Target, a bacterial BrnT family toxin: MNFEWNELKDQRNYKKHGIFFAEAATALFDPHAIQIPDHDSDSSEERFIALGYSIKSRLLIVVYTIRTYVGKEEVYRIISARKATKTEQKQYEK
Starting binder, a nanobody numbered sequentially along its chain: QVQLQESGGGLVQAGGSLRLSCAVSGSISSIDEIDWYRQAPGKQRELVASLFRFGYTKYADSVKGRFTITRDNAKNTVYLQMNSLKPEDTAVYYCHADSVSGGPDPELYEYWGQGTQVTVSS

Co-folded model of the target and the binder:
């Protein structure tokens, strides 16, 4: 599974939420992660939301897209990440 | 491009309430989250509240239980309801949007409103 992100957004995300995108990517490997498609009305690019535990044992919400470059495998592009709220933790535990 | 316009600031007595509005226009589909920041005189700008897609929210510890961020999709407007206001809540409040853009142009990564003054008197 290949990951990418913008480094300036990664730095902003860490300053804002305390989560680096490298950690966020590990939450996508949680076998119990919940996937929620983000089908906005303007859907120029489909977004996904994962609720899963990172390698640091933090429950995260990770917003990402899947990109396919010509002649290459799918790449998971990380857009944002934060710790889950208490309400979101209840969704994960169901 | 996205434009953000704040309104609803003003002078209020301690213990009072205000509701700030952030009207959103332009390329709305490119927005990942809407936030409220504030900046008091001589202090750094700080995050107050965030609204993510699908209604998930986050608050600074200093405002939890007093402030609520909500969205009216029909009006493309995000609100910050501020209750039990304290003099330390006095600041310029800014609406901010993070974009889903990850391309080479950093000017498309985020957008700021012009700010609205909130003054809480004792």
């Amino acid at each position: 599974m290949n990951f990418e992100w913008n480094e300036l957004k990664d730095q902003r995300n860490y300053k804002k939420h305390g989560i680096f995108f490298a950690e966020a990517a590990t939450a996508l490997f949680d076998p119990h992660a919940i996937q929620i498609p983000d089908h906005d009305s303007d859907s120029s690019e489909e977004r996904f939301i994962a609720l899963g535990y990172s390698i640091k044992s933090r429950l995260l919400i990770v917003v990402y897209t899947i990109r396919t470059y010509v002649g290459k495998e799918e790449v998971y592009r990380i857009i944002s990440a934060r710790k889950a709220t208490k309400t979101e933790q209840k969704q994960y535990e169901k | 491009q996205v434009q953000l316009q704040e309104s609803g600031g003003g002078l209020v007595q301690a213990g009072g309430s205000l509701r700030l509005s952030c009207a959103v226009s332009g390329s709305i589909s490119s927005i990942d989250e809407i936030d409220w920041y504030r900046q008091a005189p001589g202090k750094q700008r700080e995050l107050v509240a965030s609204l993510f897609r699908f209604g998930y929210t986050k608050y600074a510890d200093s405002v939890k239980g007093r402030f609520t961020i909500t969205r009216d999709n029909a009006k493309n407007t995000v609100y910050l309801q501020m209750n039990s206001l304290k003099p330390e809540d006095t600041a310029v409040y800014y609406c901010h949007a993070d974009s889903v853009s990850g391309g080479p142009d950093p000017e498309l990564y985020e957008y700021w409103g012009q700010g609205t003054q909130v003054t809480v008197s004792s």
All structures here were modelled, and every gain or loss in binding described below is a computed forecast, not a laboratory measurement.

Trial 1 made two mutations to the starting design, which served as the first baseline: E33W in CDR1 and H96E in CDR3. Binder E33 had formed a salt bridge with target K16, while binder H96 had only grazed target R12 and K16. The modelled interface deteriorated, and the starting design remained the baseline. The model no longer settled on a dependable placement, so no new contacts could be read. Tryptophan carries no charge to answer K16, which may have contributed, but the two mutations were not separated here.

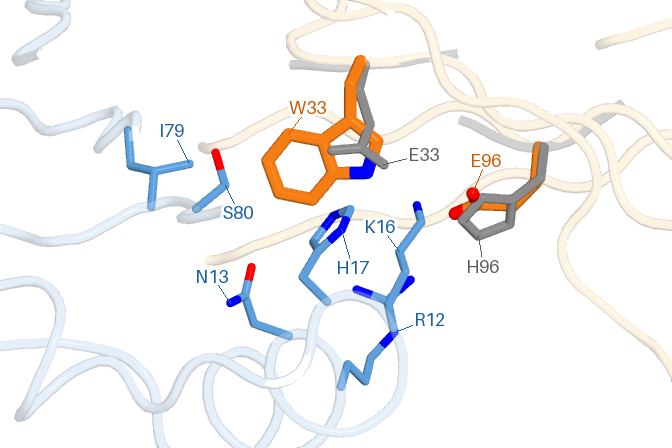
E33W and H96E laid onto the earlier design's pose, with the old side chains in gray, the new ones in orange and target residues including R12, K16 and H17 in blue. Here and below, any dashes link polar atoms that lie close in one sampled model; the text follows the consensus of the predictions, so the two can differ.

Trial 2 paired D32N in CDR1 with Y56I in CDR2. In the baseline, binder D32 hydrogen-bonded to target S80, and binder Y56 packed against target E88. With both mutations in place the modelled interface deteriorated, and the baseline was kept. Again the prediction gave no reliable placement to examine. Asparagine removed a negative charge and isoleucine removed an aromatic ring; either loss could have mattered, and the trial cannot say which did.

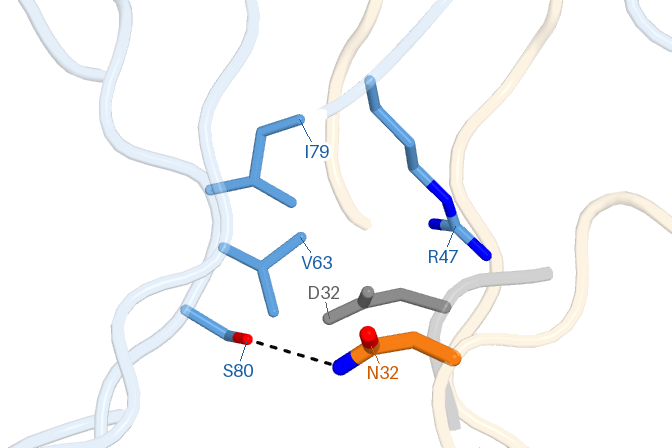
D32N, shown with target residues R47, V63, I79 and S80.

Trial 3 changed two neighbours in CDR2, R53E and F54E. Binder R53 had formed a salt bridge with target D38 while also lying close to target R47, which has the same charge. Binder F54 had packed against target P37, D38 and I49. The outcome was a deterioration of the modelled interface, so neither mutation was carried forward. No trustworthy new contacts emerged. A glutamate at 53 would face D38 with like charge, and one at 54 would put a charge where a greasy ring had been, so both changes plausibly hurt.

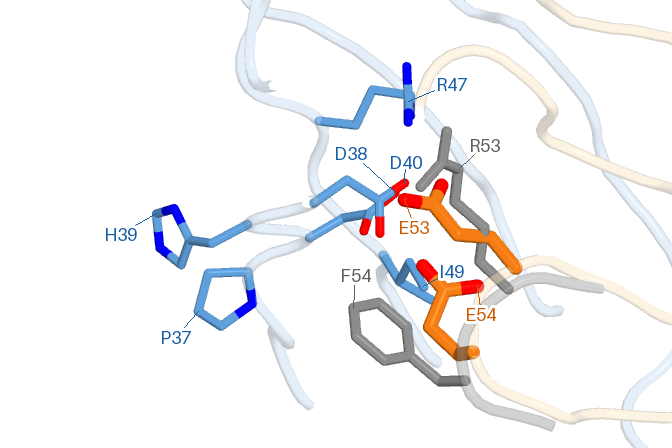
R53E and F54E laid onto the earlier design's pose, with target residues P37, D38, R47 and I49 among those drawn.

Trial 4 combined D32K in CDR1 with Y109F in CDR3. Binder D32 still hydrogen-bonded to target S80 in the baseline, and binder Y109 both hydrogen-bonded to target N6 and packed against N6 and L8. The modelled interface deteriorated once more, leaving the baseline unchanged. The binder's placement was again too uncertain to interpret. Lysine reversed the charge at 32, and phenylalanine dropped the tyrosine hydroxyl at 109. The charge reversal is the more drastic change, but its share of the loss was not isolated.

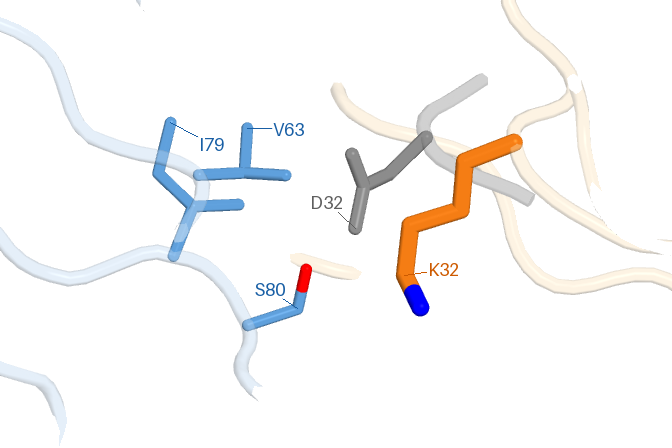
D32K, shown with target residues V63, I79 and S80.

Trial 5 tested a single mutation, E33V in CDR1, at the position whose glutamate paired with target K16. On its own, this change made the modelled interface deteriorate, and E33 stayed in the baseline. No dependable pose was recovered. Valine is uncharged and cannot form the salt bridge with K16, which is the likeliest reason for the loss. Because nothing else was altered, the result ties the predicted cost directly to position 33.

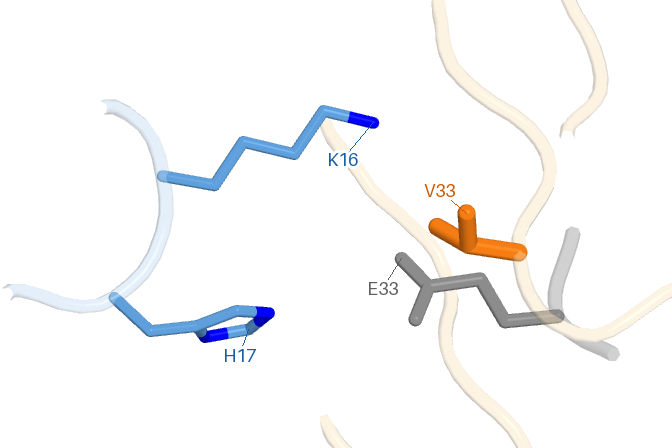
E33V, shown with target residues K16 and H17.

Trial 6 introduced I31V in CDR1 and K58R in CDR2. Binder I31 had no lasting contact with the target, and binder K58 only brushed target K16 and H17. The modelled interface was essentially unchanged, and the baseline was retained. V31 remained without a steady contact, whereas the R58 side chain hydrogen-bonded to the backbone of K16 and to H17. Elsewhere, binder S27 gained a hydrogen bond to target D42 and D98 packed against K9, but Y109 lost its hydrogen bond to N6. These gains and losses may roughly have cancelled.

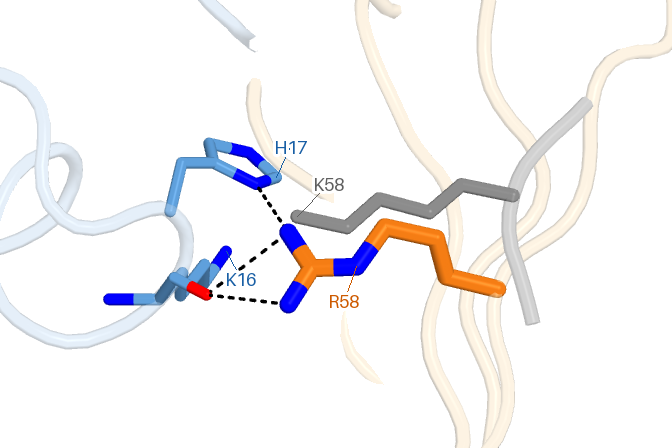
K58R, shown with target residues K16 and H17.

Trial 7 placed two acidic changes in CDR3, G102D and D105E. The backbone of binder G102 had hydrogen-bonded to target R77, while binder D105 had made no steady contact. Here the modelled interface improved greatly, and both mutations entered the baseline. D102 kept the backbone bond to R77, added one to N6, packed against K9 and R77, and formed a salt bridge with R77. E105 still touched nothing steadily. The new negative charge beside a basic patch is a reasonable explanation, although D105E was never tested apart from it.

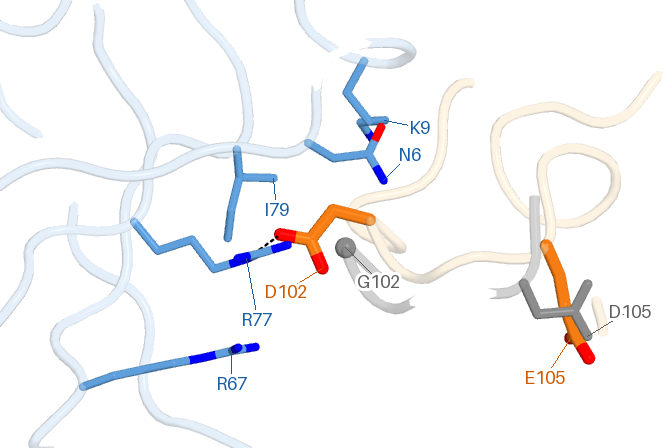
G102D and D105E, shown with target residues N6, K9, R67, R77 and I79.

Trial 8 returned to CDR1 with E33D alone. In the new baseline, binder E33 formed a salt bridge with target K16 and a hydrogen bond to H17. Shortening the side chain caused the modelled interface to deteriorate, so glutamate was kept. D33 preserved the salt bridge but not the hydrogen bond, and the binder shifted on the target. Binder Y56 moved from T87 and E88 to R82, and the backbone bond from S101 to K9 disappeared. The shorter acid perhaps served H17 less well in this pose.

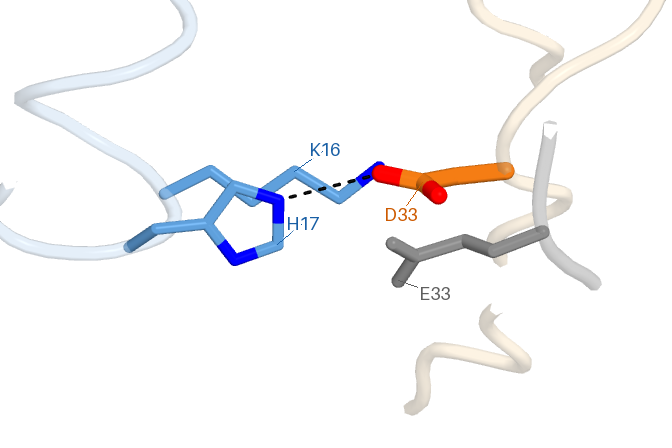
E33D, shown with target residues K16 and H17.

Trial 9 repeated E33D and added F54Y in CDR2. Binder E33 had its bonds to target K16 and H17, and binder F54 packed against target I36 and I49. The modelled interface deteriorated for this pair as well, and neither mutation was kept. D33 again held K16 without H17. Y54 hydrogen-bonded to D38 and still packed against I49, but no longer against I36. Since E33D had already been unfavourable alone in this baseline, the added tyrosine did not evidently rescue it; its own effect remained unknown.

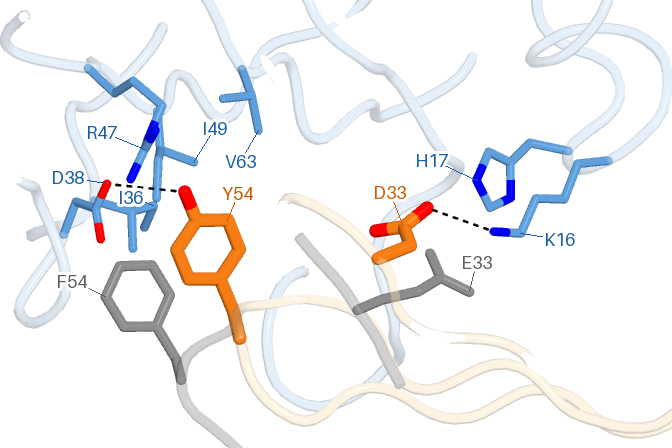
E33D and F54Y, shown with target residues K16, H17, I36, D38 and I49 among others.

Trial 10 made one mutation in CDR3, H96Y. Binder H96 had barely met target R12 and K16. The modelled interface improved, and Y96 became part of the baseline. The tyrosine hydrogen-bonded to R12, and the pose shifted: the backbones of binder S30 and R53 gained hydrogen bonds to R47 and R82, while F52 moved its packing from R82 to H17. Binder Y56 lost its packing on T87 and E88. The polar hydroxyl of tyrosine probably helped by giving R12 a partner, though the wider shift may have contributed.

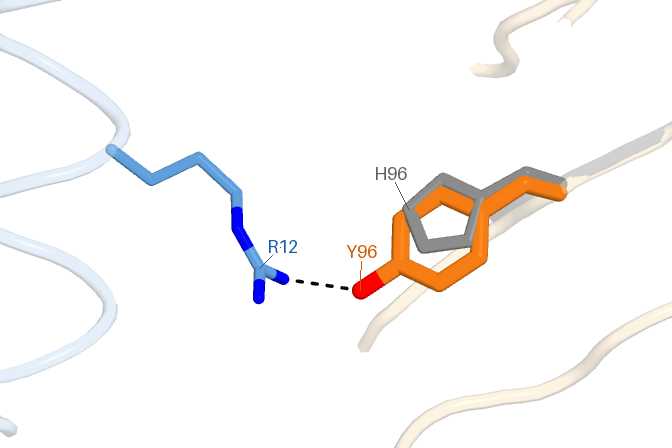
H96Y, with the old binder laid onto the new pose and target residue R12 drawn.

Trial 11 joined F54Y in CDR2 to Y96K in CDR3. In the baseline, binder F54 packed against target I36 and I49, and binder Y96 hydrogen-bonded to R12. The modelled interface deteriorated sharply, and both original residues stayed. Y54 actually gained contacts, packing against I36, I49 and I61 and hydrogen-bonding to R82 and E88. K96, however, sat near R12 and K16, all three positively charged. That repulsion is a likely cause of the loss, but the tyrosine at 54 cannot be cleared of blame.

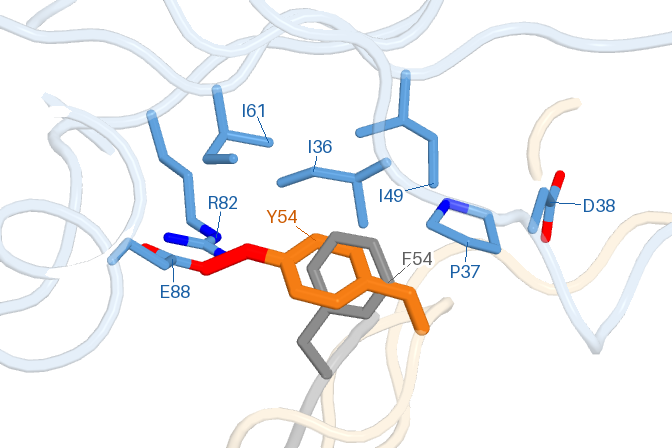
F54Y, shown with target residues I36, P37, D38, I49, I61, R82 and E88.

Trial 12 tried S50G in CDR2 with D102T in CDR3. Binder S50 only skimmed target K16, and the backbone of binder D102 hydrogen-bonded to target R67. The modelled interface stayed about level, so the baseline was not replaced. G50 had no steady contact; T102 kept the backbone bond to R67 and packed against E45, while binder R53 lost its packing on I49. The D102 side chain had no salt bridge in this baseline, so removing its charge may have cost little.

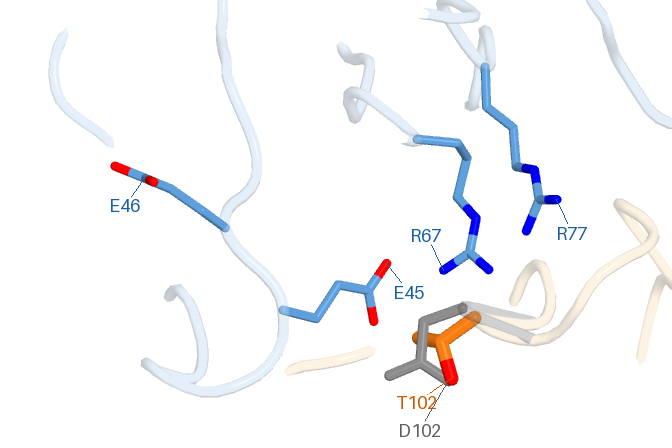
D102T, shown with target residues E45, E46, R67 and R77.

Trial 13 brought back E33D, this time with S99R in CDR3. Binder E33 now formed salt bridges with both target K9 and K16, and binder S99 had no steady contact. Together the mutations improved the modelled interface and were carried into the baseline. D33 retained both salt bridges. R99 lay near target R47, a pairing of like charges that does not explain the gain. Binder F52 packed against K16, R53 against V63, and the V100 backbone hydrogen-bonded to R47, while S30 lost its bond there. These changes may have helped, but neither mutation earned separate credit.

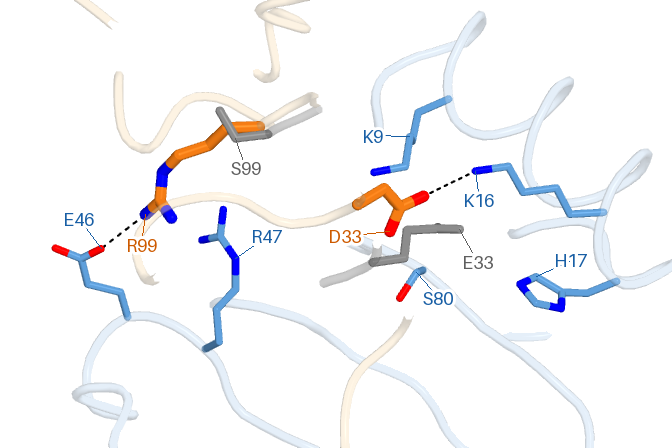
E33D and S99R, shown with target residues K9, K16, H17, R47 and S80 among others.

Trial 14 altered CDR3 twice, R99G and D102L. Binder R99 had been close to the like-charged target R47, whereas binder D102 formed a salt bridge with R47 and a backbone hydrogen bond to R67. A large deterioration of the modelled interface followed, and the baseline stood. G99 made no steady contact. L102 kept the backbone bond and packed against E45, but the R47 salt bridge was gone, as was the V100 backbone bond to R47. Losing the acid opposite R47 probably hurt, though R99G was changed at the same time.

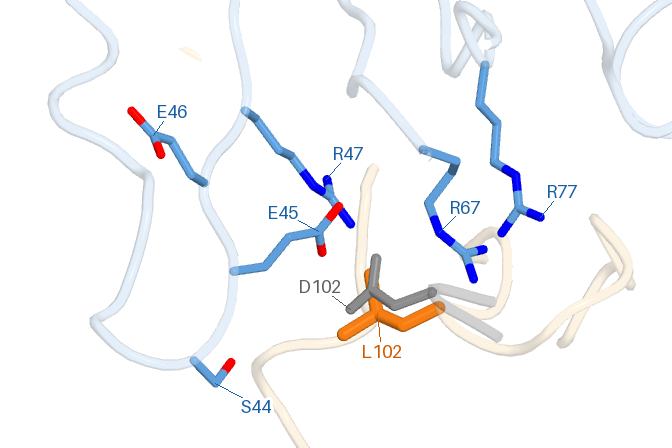
D102L, shown with target residues E45, R47, R67 and R77 among others.

Trial 15 was the single mutation E107K in CDR3. Binder E107 had just grazed target N6. Despite the reversal of charge, the modelled interface was virtually unchanged, and the baseline kept its glutamate. K107 touched N6 as lightly as before. A residue with so little contact would be expected to tolerate substitution.

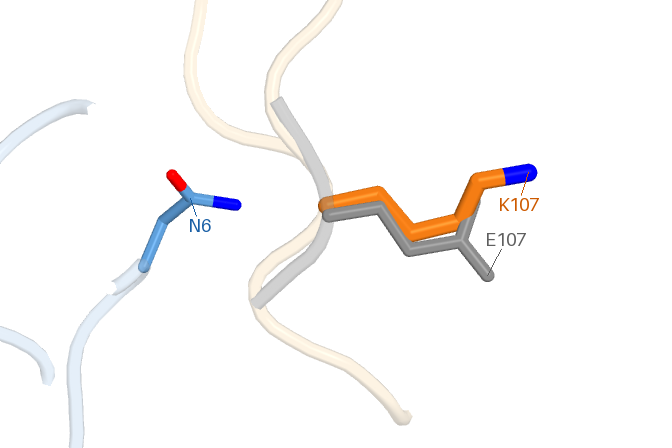
E107K, shown with target residue N6.

Trial 16 combined D33L in CDR1 with G103A in CDR3. Binder D33 formed salt bridges with target K9 and K16, and the backbone of binder G103 hydrogen-bonded to target R77. The modelled interface deteriorated badly, so neither mutation was adopted. The prediction again failed to fix the binder in place. Leucine cannot replace an acid between two lysines, which offers a probable reason; the effect of the alanine was not isolated.

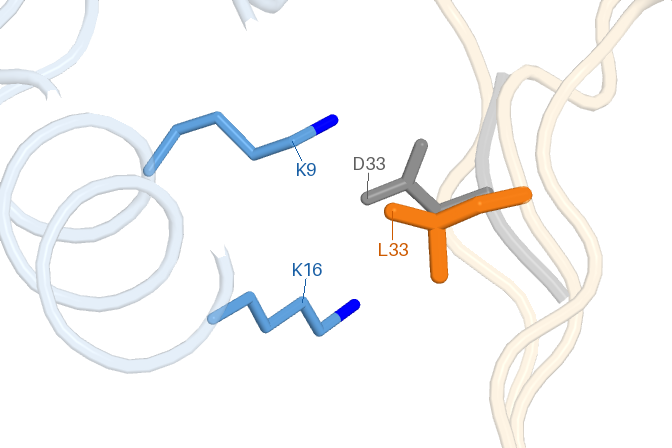
D33L laid onto the earlier design's pose, with target residues K9 and K16 drawn.

The design adopted in trial 13 was the overall best, with a modelled interface far better than that of the start. It carried E33D, H96Y, S99R, G102D and D105E.
Final binder: QVQLQESGGGLVQAGGSLRLSCAVSGSISSIDDIDWYRQAPGKQRELVASLFRFGYTKYADSVKGRFTITRDNAKNTVYLQMNSLKPEDTAVYYCYADRVSDGPEPELYEYWGQGTQVTVSS

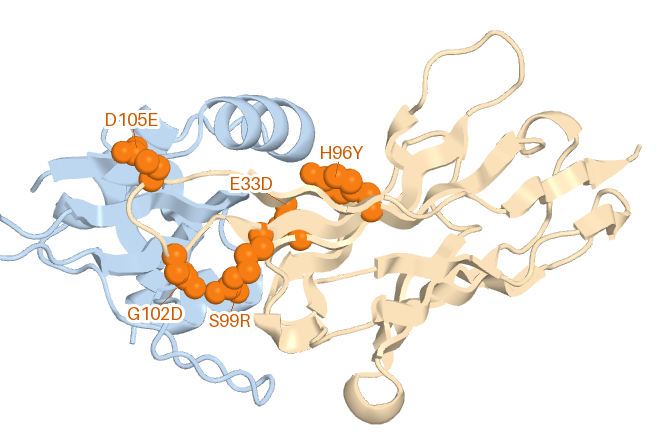
The whole final complex, with the target in pale blue, the binder in pale orange and the side chains that differ from the start as orange spheres.

Taken together, the predictions favored acidic side chains facing this target's many lysines and arginines. The clearest case was binder position 33, where an acid met K16 and later K9 as well. Valine alone was unfavourable there, and tryptophan and leucine failed in pairs. The choice between glutamate and aspartate depended on context: aspartate lost alone in one baseline but gained alongside S99R in another. At 102, aspartate arrived with a large improvement, shared with D105E. Threonine there was tolerated beside S50G, while leucine accompanied a large loss beside R99G, so an acid or a small polar residue looks safer than a greasy one.

Position 96 favored tyrosine, which met R12; lysine and glutamate appeared only in losing pairs. In CDR2, the final model kept R53 against D38 and F54 against I36, P37 and I49, which suggests a positive charge at 53 and an aromatic, greasy side chain at 54. The alternatives there were tested only in combination, so this advice is tentative. The same caution applies to keeping aspartate at 32, tyrosine at 56 and glycine at 103.

Positions 58 and 107 seemed forgiving. The main things to avoid are an uncharged residue at 33 and, more tentatively, added positive charge beside R12 and K16. Like charges nearby were not always ruinous, since R99 sat near R47 in the best design. Nor did extra contacts guarantee a better prediction, as Y54 showed in trial 11.